# Fitting a minibinder to the loops of an ester cyclase

A surface made mostly of loops poses an awkward chemical problem. Exposed backbone groups need hydrogen-bond partners, while the prolines and greasy side chains beside them invite burial, and a binder has to deal with both at close quarters. Here that surface belongs to an ester cyclase from Bacteroidota, and the binder is a helical protein of 79 residues. Every structure and binding outcome below is computed, and none is measured.

Target sequence, possibly one domain of the protein: MDALEKNKQVVRQFYTDGWNGRKFDIVHQTHAENWVHHDNSNPNDLGGGPEGNIKRMKELVQAFPDVRFDIEDMVAENDKVVVRFVASGTHKGQFGPIPPTEKQVKMLGYITHRLENGKIVEDWVVRDTYGLMIQLGVIQPGKQ

Starting binder: ESLREYLKDEENLVEFLKKYKNSPEGVQVAEFIVLESLNEKLKEVFLDTVDKYFDWSDEAKEKLKERIREDFEEAKKEQ

Structure prediction before any mutation:
């Protein structure tokens, strides 16, 4: 298996086994201890390593017990794997300040994973959090 | 829906941000509602609250504040 396919396999395992299979401890295999996460919507989120990632994953599953990540596209080049995903679920638990709404939601996103030695060391994610908040009924769409 | 009306009050916005400053969803909800309001005073209250009460690094605070300023001005142009 060449290096690009190995990198794609690591990233795919994170979504299929980790997120969808609820095998959270796989993050210690798929992610480096010095893993860094860049989220354009959260300027105060600079890490926590694999344990920080697992904590946030569990928090999301608490709010959306049926959450699934579907990989719509995956492209690998050099040391990077780009995933276009759809995250979907039903809002049944407390989500930050938002009490359960029972709404079914879908959120599109793109994430670039950078890998070293077969582990994810750095991420850049963009998500449609505005669309998510509209679907949850917290805000209304802007003027057309 | 109740969050939309609740956060369009200056004192409520301050209390909410102090409570949820370490919740990404909380900060995002407040930001979206302040932008939706197009209310200069609520924007200034948000920026002041970040400065006074967020226990974030100076860099993270500035990134959030600059984003709010830029997005607020962009939203005004589209009005």
């Amino acid at each position: 298996m060449d290096a690009l396919e190995k990198n794609k396999q690591v990233v795919r395992q994170f979504y299929t086994d980790g997120w969808n299979g609820r095998k959270f401890d796989i993050v210690h295999q798929t992610h480096a201890e010095n893993w860094v996460h860049h989220d354009n919507s959260n300027p105060n989120d600079l890490g926590g390593g694999p344990e920080g990632n697992i904590k946030r994953m569990k928090e999301l599953v608490q709010a959306f017990p049926d959450v699934r990540f579907d990989i719509e596209d995956m492209v690998a080049e050099n040391d990077k794997v780009v995933v276009r995903f759809v995250a979907s679920g039903t809002h049944k638990g407390q989500f930050g300040p938002i009490p359960p709404t029972e709404k079914q939601v879908k959120m599109l996103g793109y994430i670039t994973h950078r890998l070293e030695n077969g582990k994810i060391v750095e991420d850049w994610v963009v998500r449609d959090t505005y669309g998510l908040m509209i679907q949850l009924g917290v805000i209304q769409p802007g003027k057309q | 829906e109740s969050l939309r009306e609740y956060l369009k009050d200056e004192e409520n916005l301050v209390e909410f941000l102090k409570k949820y400053k370490n919740s990404p969803e909380g900060v995002q909800v407040a930001e979206f509602i302040v932008l939706e309001s197009l209310n200069e005073k609520l924007k200034e209250v948000f920026l002041d609250t970040v400065d006074k009460y967020f226990d974030w690094s100076d860099e993270a605070k500035e990134k959030l504040k600059e984003r709010i300023r830029e997005d607020f001005e962009e939203a005004k142009k589209e009005q």

The site includes the target's N40–N44 loop, its F95–I98 loop, a helix bearing T129, Y130 and M133, and a tail from V138 to Q144. Each trial changes the template, meaning the best binder so far, and is judged against it.

## Trial 1: P24->Y and L64->V

The binder's P24, in helix 3, rests against target N42, while its L64, in helix 5, grazes target P43.

The variant is predicted to be strongly affinity-lowering, and the template stays. No reliable pose emerges. A large ring may not fit where proline did, though the valine could also be responsible.

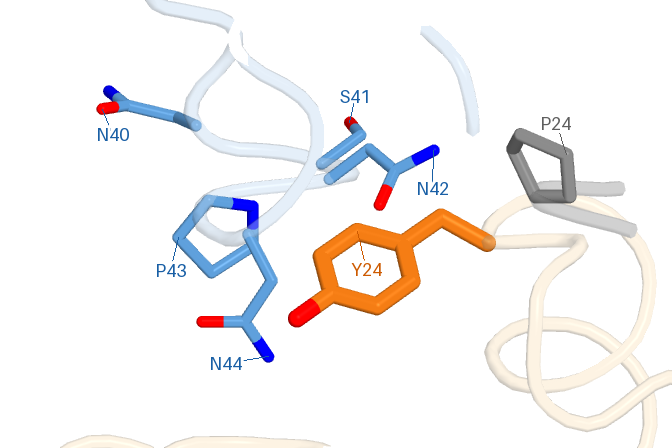
P24->Y near target N40–N44, with the old side chain gray, the new one orange and target residues blue. Dashes in these pictures mark polar contacts in a single prediction; only those that persist from model to model count as bonds in the text.

## Trial 2: Y20->L and K63->R

The binder's Y20, in helix 2, lies against target P97, and its K63, in helix 5, meets target P43.

When you put these changes into the binder, predicted affinity falls sharply, so neither is kept. The complex cannot be placed with confidence. Aromatic rings pair well with proline, and leucine may be a poor stand-in.

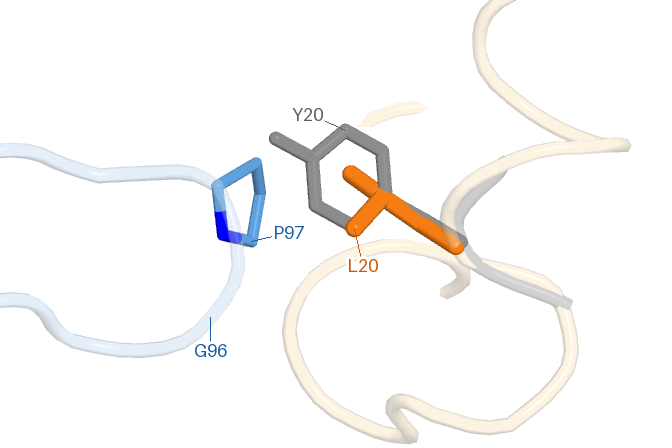
Y20->L beside target G96 and P97, with the variant laid onto the earlier design's pose.

## Trial 3: E1->Y, R4->Q and E78->D

The binder's E1 makes a backbone-to-backbone hydrogen bond with target G137. Its R4, in helix 1, lies along target V138, I139 and Q140, while its E78 has no lasting contact.

From what the model says, this set likely enhances binding, and it becomes the template. Y1 and D78 make no steady contact, but Q4 hydrogen-bonds to the backbone of target Q140. The binder's E36 also gains bonds to target Y130 and the G142 backbone. A better-anchored target tail may explain the gain, though no single change can be credited.

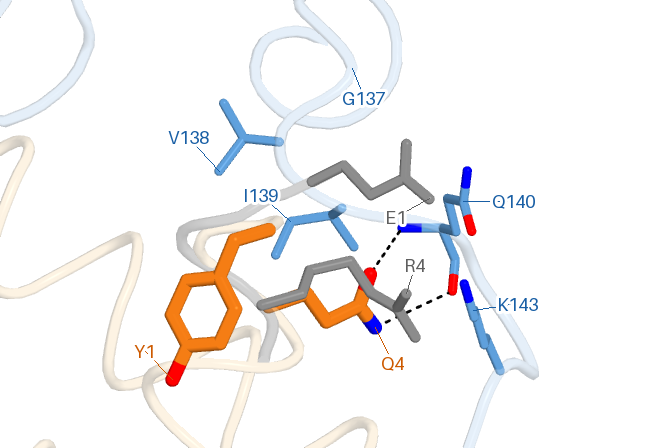
R4->Q and E1->Y beside target G137–Q140 and K143.

## Trial 4: G26->A, V29->I and A60->V

In the binder's helix 3, G26 skims target P97 and V29 touches target M133 and V138. Its A60, in helix 5, meets target P43.

Predicted affinity turns out about unchanged, and the template stays. A26 settles against target P97, I29 also reaches target I98, and V60 adds target N44. However, the binder's Q28 and E36 lose their bonds to target S41 and Y130, respectively, which may cancel the extra packing.

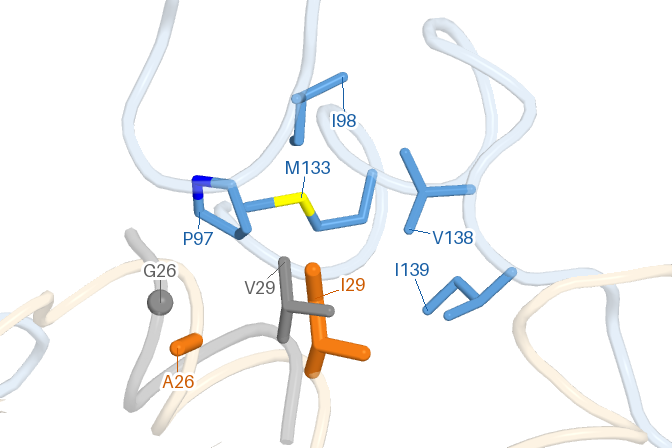
V29->I and G26->A among target P97, I98, M133, V138 and I139.

## Trial 5: E25->Q and E66->A

The binder's E25, in helix 3, leans on target F95, while its E66 has no regular partner.

If these changes were made, binding would probably be about the same, so the template stands. Q25 keeps the contact with target F95, suggesting that it does not depend on a negative charge.

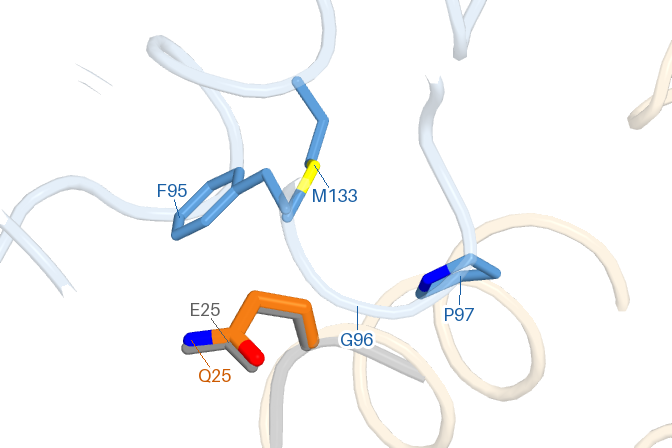
E25->Q beside target F95, G96, P97 and M133.

## Trial 6: E36->V, S37->N and W56->S

The binder's E36, in helix 3, hydrogen-bonds to target Y130 and the G142 backbone. Its S37 brushes target Q144, and its loop residue W56 covers target P43 and N44.

Predicted affinity for the target: much worse. The changes are dropped. V36 makes a backbone bond to target Q144, N37 has no steady contact, and S56 bonds to target N44. These new bonds probably cannot replace both the carboxylate's anchoring and the indole's broad face.

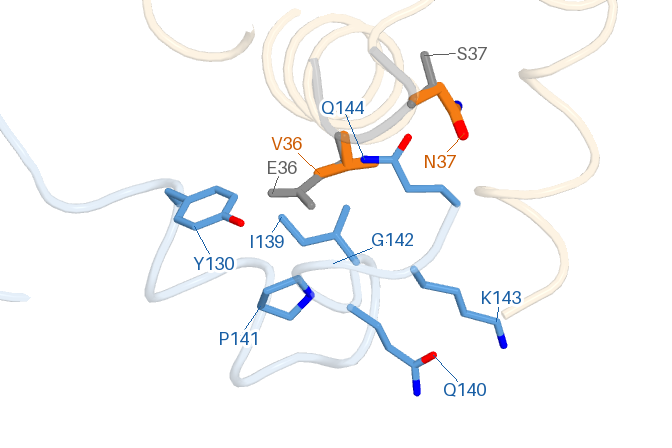
E36->V and S37->N near target Y130 and I139–Q144.

## Trial 7: Q4->W, L38->Y, W56->N and R67->A

The binder's Q4 bonds to the backbone of target Q140, its L38 grazes target Q144, and its W56 covers target P43 and N44. Its R67, in helix 5, bonds to the backbone of target N40 and touches S41.

This variant is modelled as strongly affinity-lowering and is set aside. W4 touches target I139, N56 bonds to target N44, and Y38 and A67 have no lasting partners. Losing backbone bonds and the cover over target P43 may outweigh a new salt bridge between binder E25 and target R56.

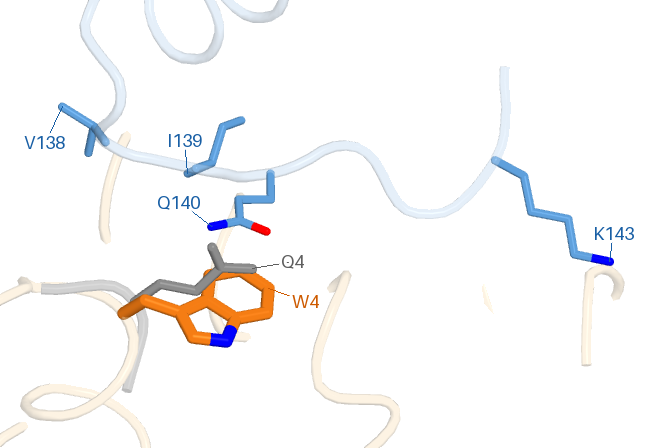
Q4->W beside target V138, I139, Q140 and K143.

## Trial 8: Y20->I, P24->T and W56->Y

The binder's Y20 meets target P97, its P24 meets target N42, and its W56 meets target P43 and N44.

Put these in, and expected affinity drops steeply, leaving the template as it is. No dependable pose is found. Disturbing contacts with two target loops at once may be too much, even with an aromatic ring retained at binder position 56.

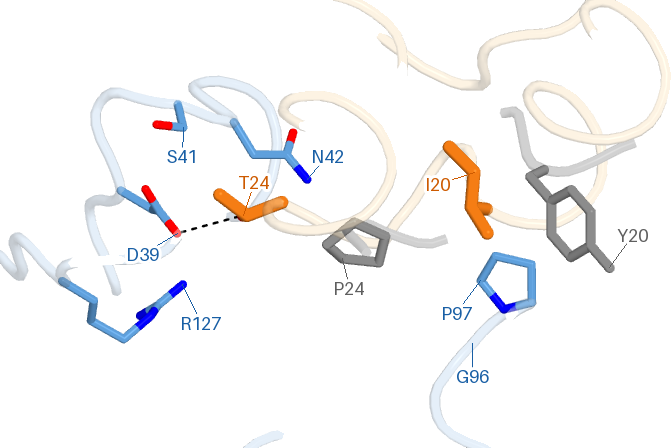
P24->T and Y20->I near target D39, S41, N42, G96, P97 and R127.

## Trial 9: Y20->M, P24->Y and E36->T

The binder's Y20 and P24 rest on target P97 and N42, respectively, while its E36 bonds to target Y130 and G142.

The model suggests greatly diminished binding, and nothing carries forward. M20 and Y24 keep the same partners. T36 still touches target Y130 but makes neither hydrogen bond, plausibly because threonine lacks glutamate's reach and charge.

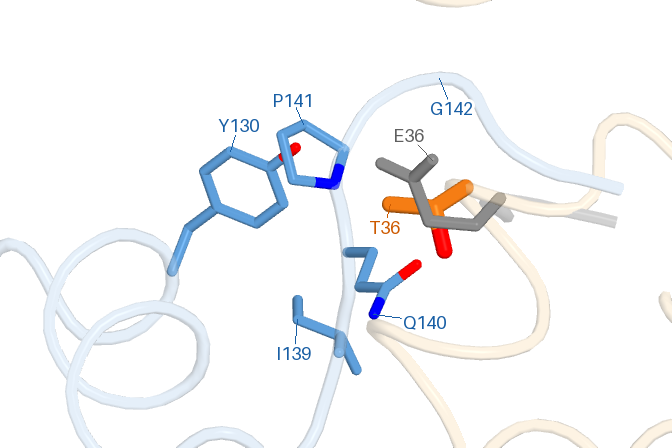
E36->T beside target Y130 and I139–G142.

## Trial 10: K8->L, E25->Q, V29->L and I33->A

The binder's K8, in helix 1, touches target Q144. Along its helix 3, E25 meets target F95, V29 meets target M133 and V138, and I33 meets target I139.

Computed affinity comes out higher, and this becomes the template. L8 only skims target Q144, and Q25 stays on target F95. L29 extends to target I139 as A33 retreats from it, while the binder's Q4 gains contact with target I139 and K143. Longer leucine and smaller alanine may share the space better, though neither is tested alone.

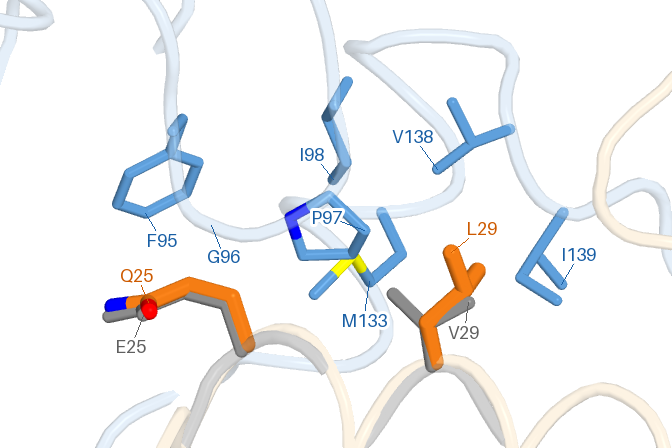
V29->L and E25->Q among target F95–I98, M133, V138 and I139.

## Trial 11: L3->M, P24->A and Q25->F

The binder's L3, in helix 1, brushes target P97. Its P24 touches target N42, and its Q25 touches target F95.

With these changes, binding would probably be badly compromised, so the template remains. M3 and A24 keep their partners, and F25 nestles among target F95, I98, L132, M133 and L136. That added packing does not explain the decline. Losing proline's rigidity might, since every variant so far that replaces binder P24 fares poorly.

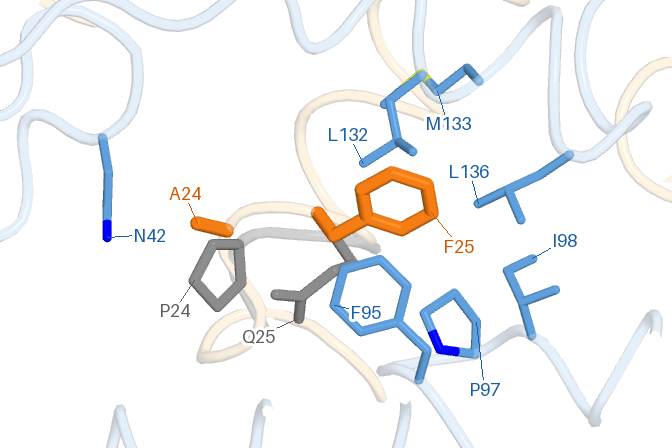
Q25->F and P24->A near target N42, F95, P97, I98, L132, M133 and L136.

## Trial 12: Q25->I, E36->P and L38->Q

The binder's Q25 touches target F95, and its L38 grazes target Q144. Its E36 bonds to target Y130 and G142 and lies against P141.

Predicted affinity for the target: worse. The template holds. I25 adds target P97, I98 and M133, P36 touches target Q144, and Q38 has no steady contact. The binder's P24 and F32 also slip off target N42 and T129. Proline cannot make glutamate's bonds and may distort the helix, apparently outweighing the new packing.

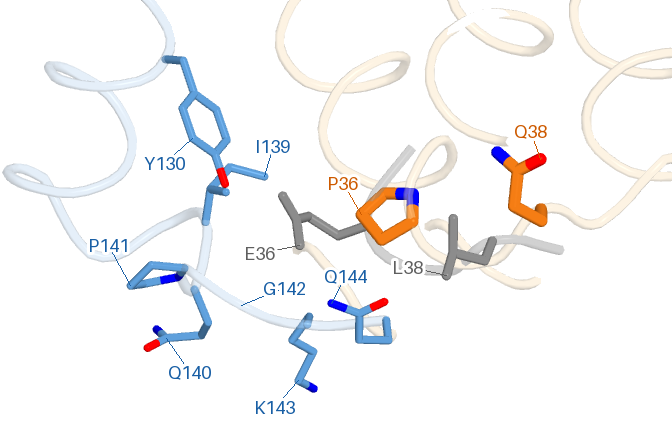
E36->P and L38->Q near target Y130 and I139–Q144.

## Trial 13: G26->A, L29->F, A33->Q and E36->W

All of these sit in the binder's helix 3. G26 skims target P97, L29 meets target M133, V138 and I139, A33 grazes target I139, and E36 bonds to target Y130 and G142.

The variant rates as strongly affinity-lowering in the prediction and is discarded. It yields no trustworthy pose. G26->A appeared in a neutral trial, so crowding from the larger replacements or the lost carboxylate seems likelier to blame.

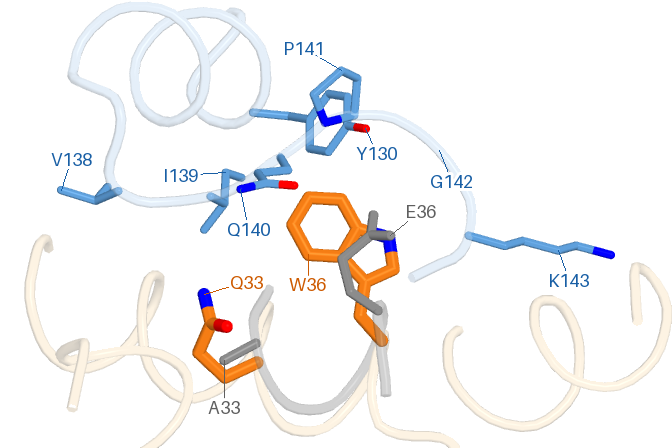
E36->W and A33->Q beside target Y130 and V138–K143.

## Trial 14: Q28->N and E31->M

The binder's Q28, in helix 3, touches and hydrogen-bonds to target T129. Its nearby E31 has no lasting contact.

When you make this pair of changes, predicted affinity rises, and the variant becomes the template. N28 bonds to the backbone of target S41, while the binder's R67 gives up its bond to that residue's backbone. The shorter amide may suit this loop better. M31 has no steady partner, but could contribute through the binder's fold.

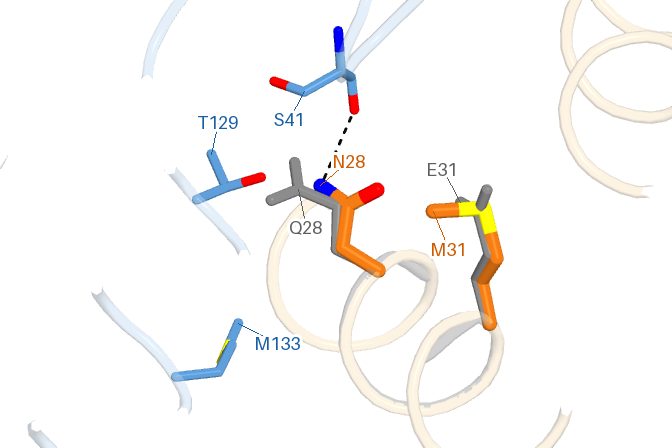
Q28->N and E31->M near target S41, T129 and M133.

## Trial 15: Q25->T and G26->Y

The binder's Q25 leans on target F95, and its G26 skims target P97.

According to the model, binding likely weakens greatly, and the template stays. No convincing pose forms. A space that tolerates alanine at binder position 26 may be too tight for tyrosine, and β-branched threonine may also unsettle the helix.

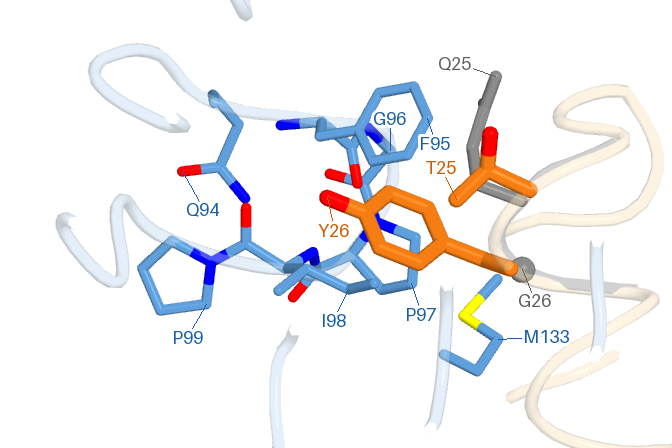
Q25->T and G26->Y near target Q94–P99 and M133, with the variant laid onto the earlier design's pose.

## Trial 16: L29->Y and S37->K

The binder's L29 sits against target V138 and I139, and its S37 brushes target K143 and Q144.

Modelled affinity turns out far lower, so neither change is kept. Y29 touches target M133, V138 and I139 and bonds to the V138 backbone. K37 grazes target Q144, which the binder's L8 no longer packs against. These contacts do not clearly explain the drop, though both variants with a ring at binder position 29 fare badly.

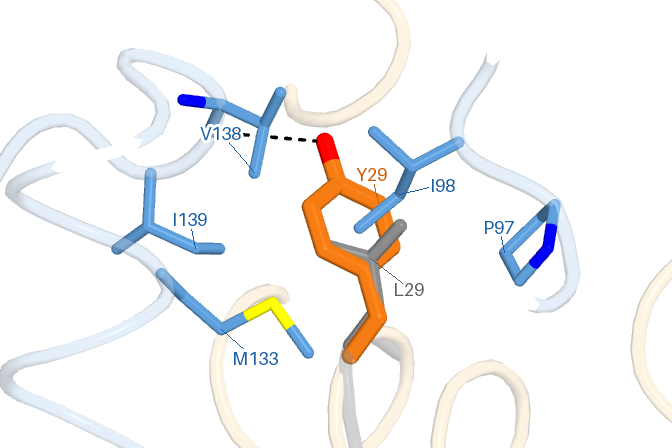
L29->Y among target P97, I98, M133, V138 and I139.

## What this target wants

The best design is the one from trial 14: YSLQEYLLDEENLVEFLKKYKNSPQGVNLAMFAVLESLNEKLKEVFLDTVDKYFDWSDEAKEKLKERIREDFEEAKKDQ

It carries E1->Y, R4->Q, K8->L, E25->Q, Q28->N, V29->L, E31->M, I33->A and E78->D. Its predicted binding is far better than the starting binder's, with a confidently modelled interface.

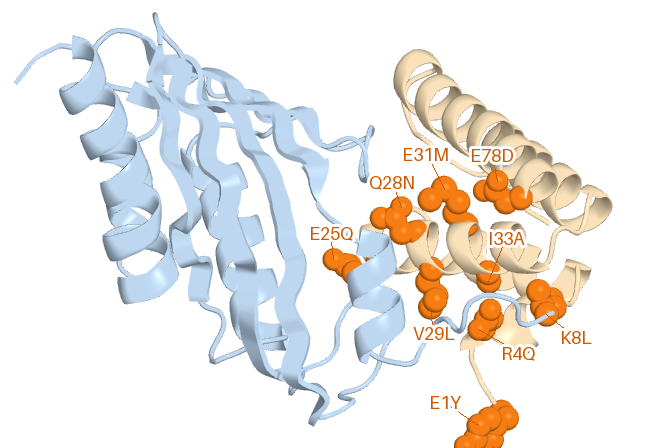
The final complex, with the target pale blue, the binder pale orange and side chains that differ from the start as orange spheres.

Because the changes came in groups, preferences at individual positions are inferences. The predictions favor a hydrophobic center, with binder L29 against target V138 and I139 and a small A33 beside it. The binder's F32, never varied, spans target T129, Y130, M133 and I139.

Around that center, they favor polar groups that reach the target's backbone: binder Q4 to Q140, N28 to S41, and E36 to G142 as well as the Y130 side chain. They also favor rings against the loops, with binder F16 and Y20 on target P97, P24 on target N42, and W56 on target P43 and N44.

The predictions argue against replacing binder Y20, P24, E36 or W56, and against aromatic bulk at positions 26 and 29. At position 25, glutamate and glutamine both serve, while variants with greasier residues touch more of the target yet are predicted to bind less well.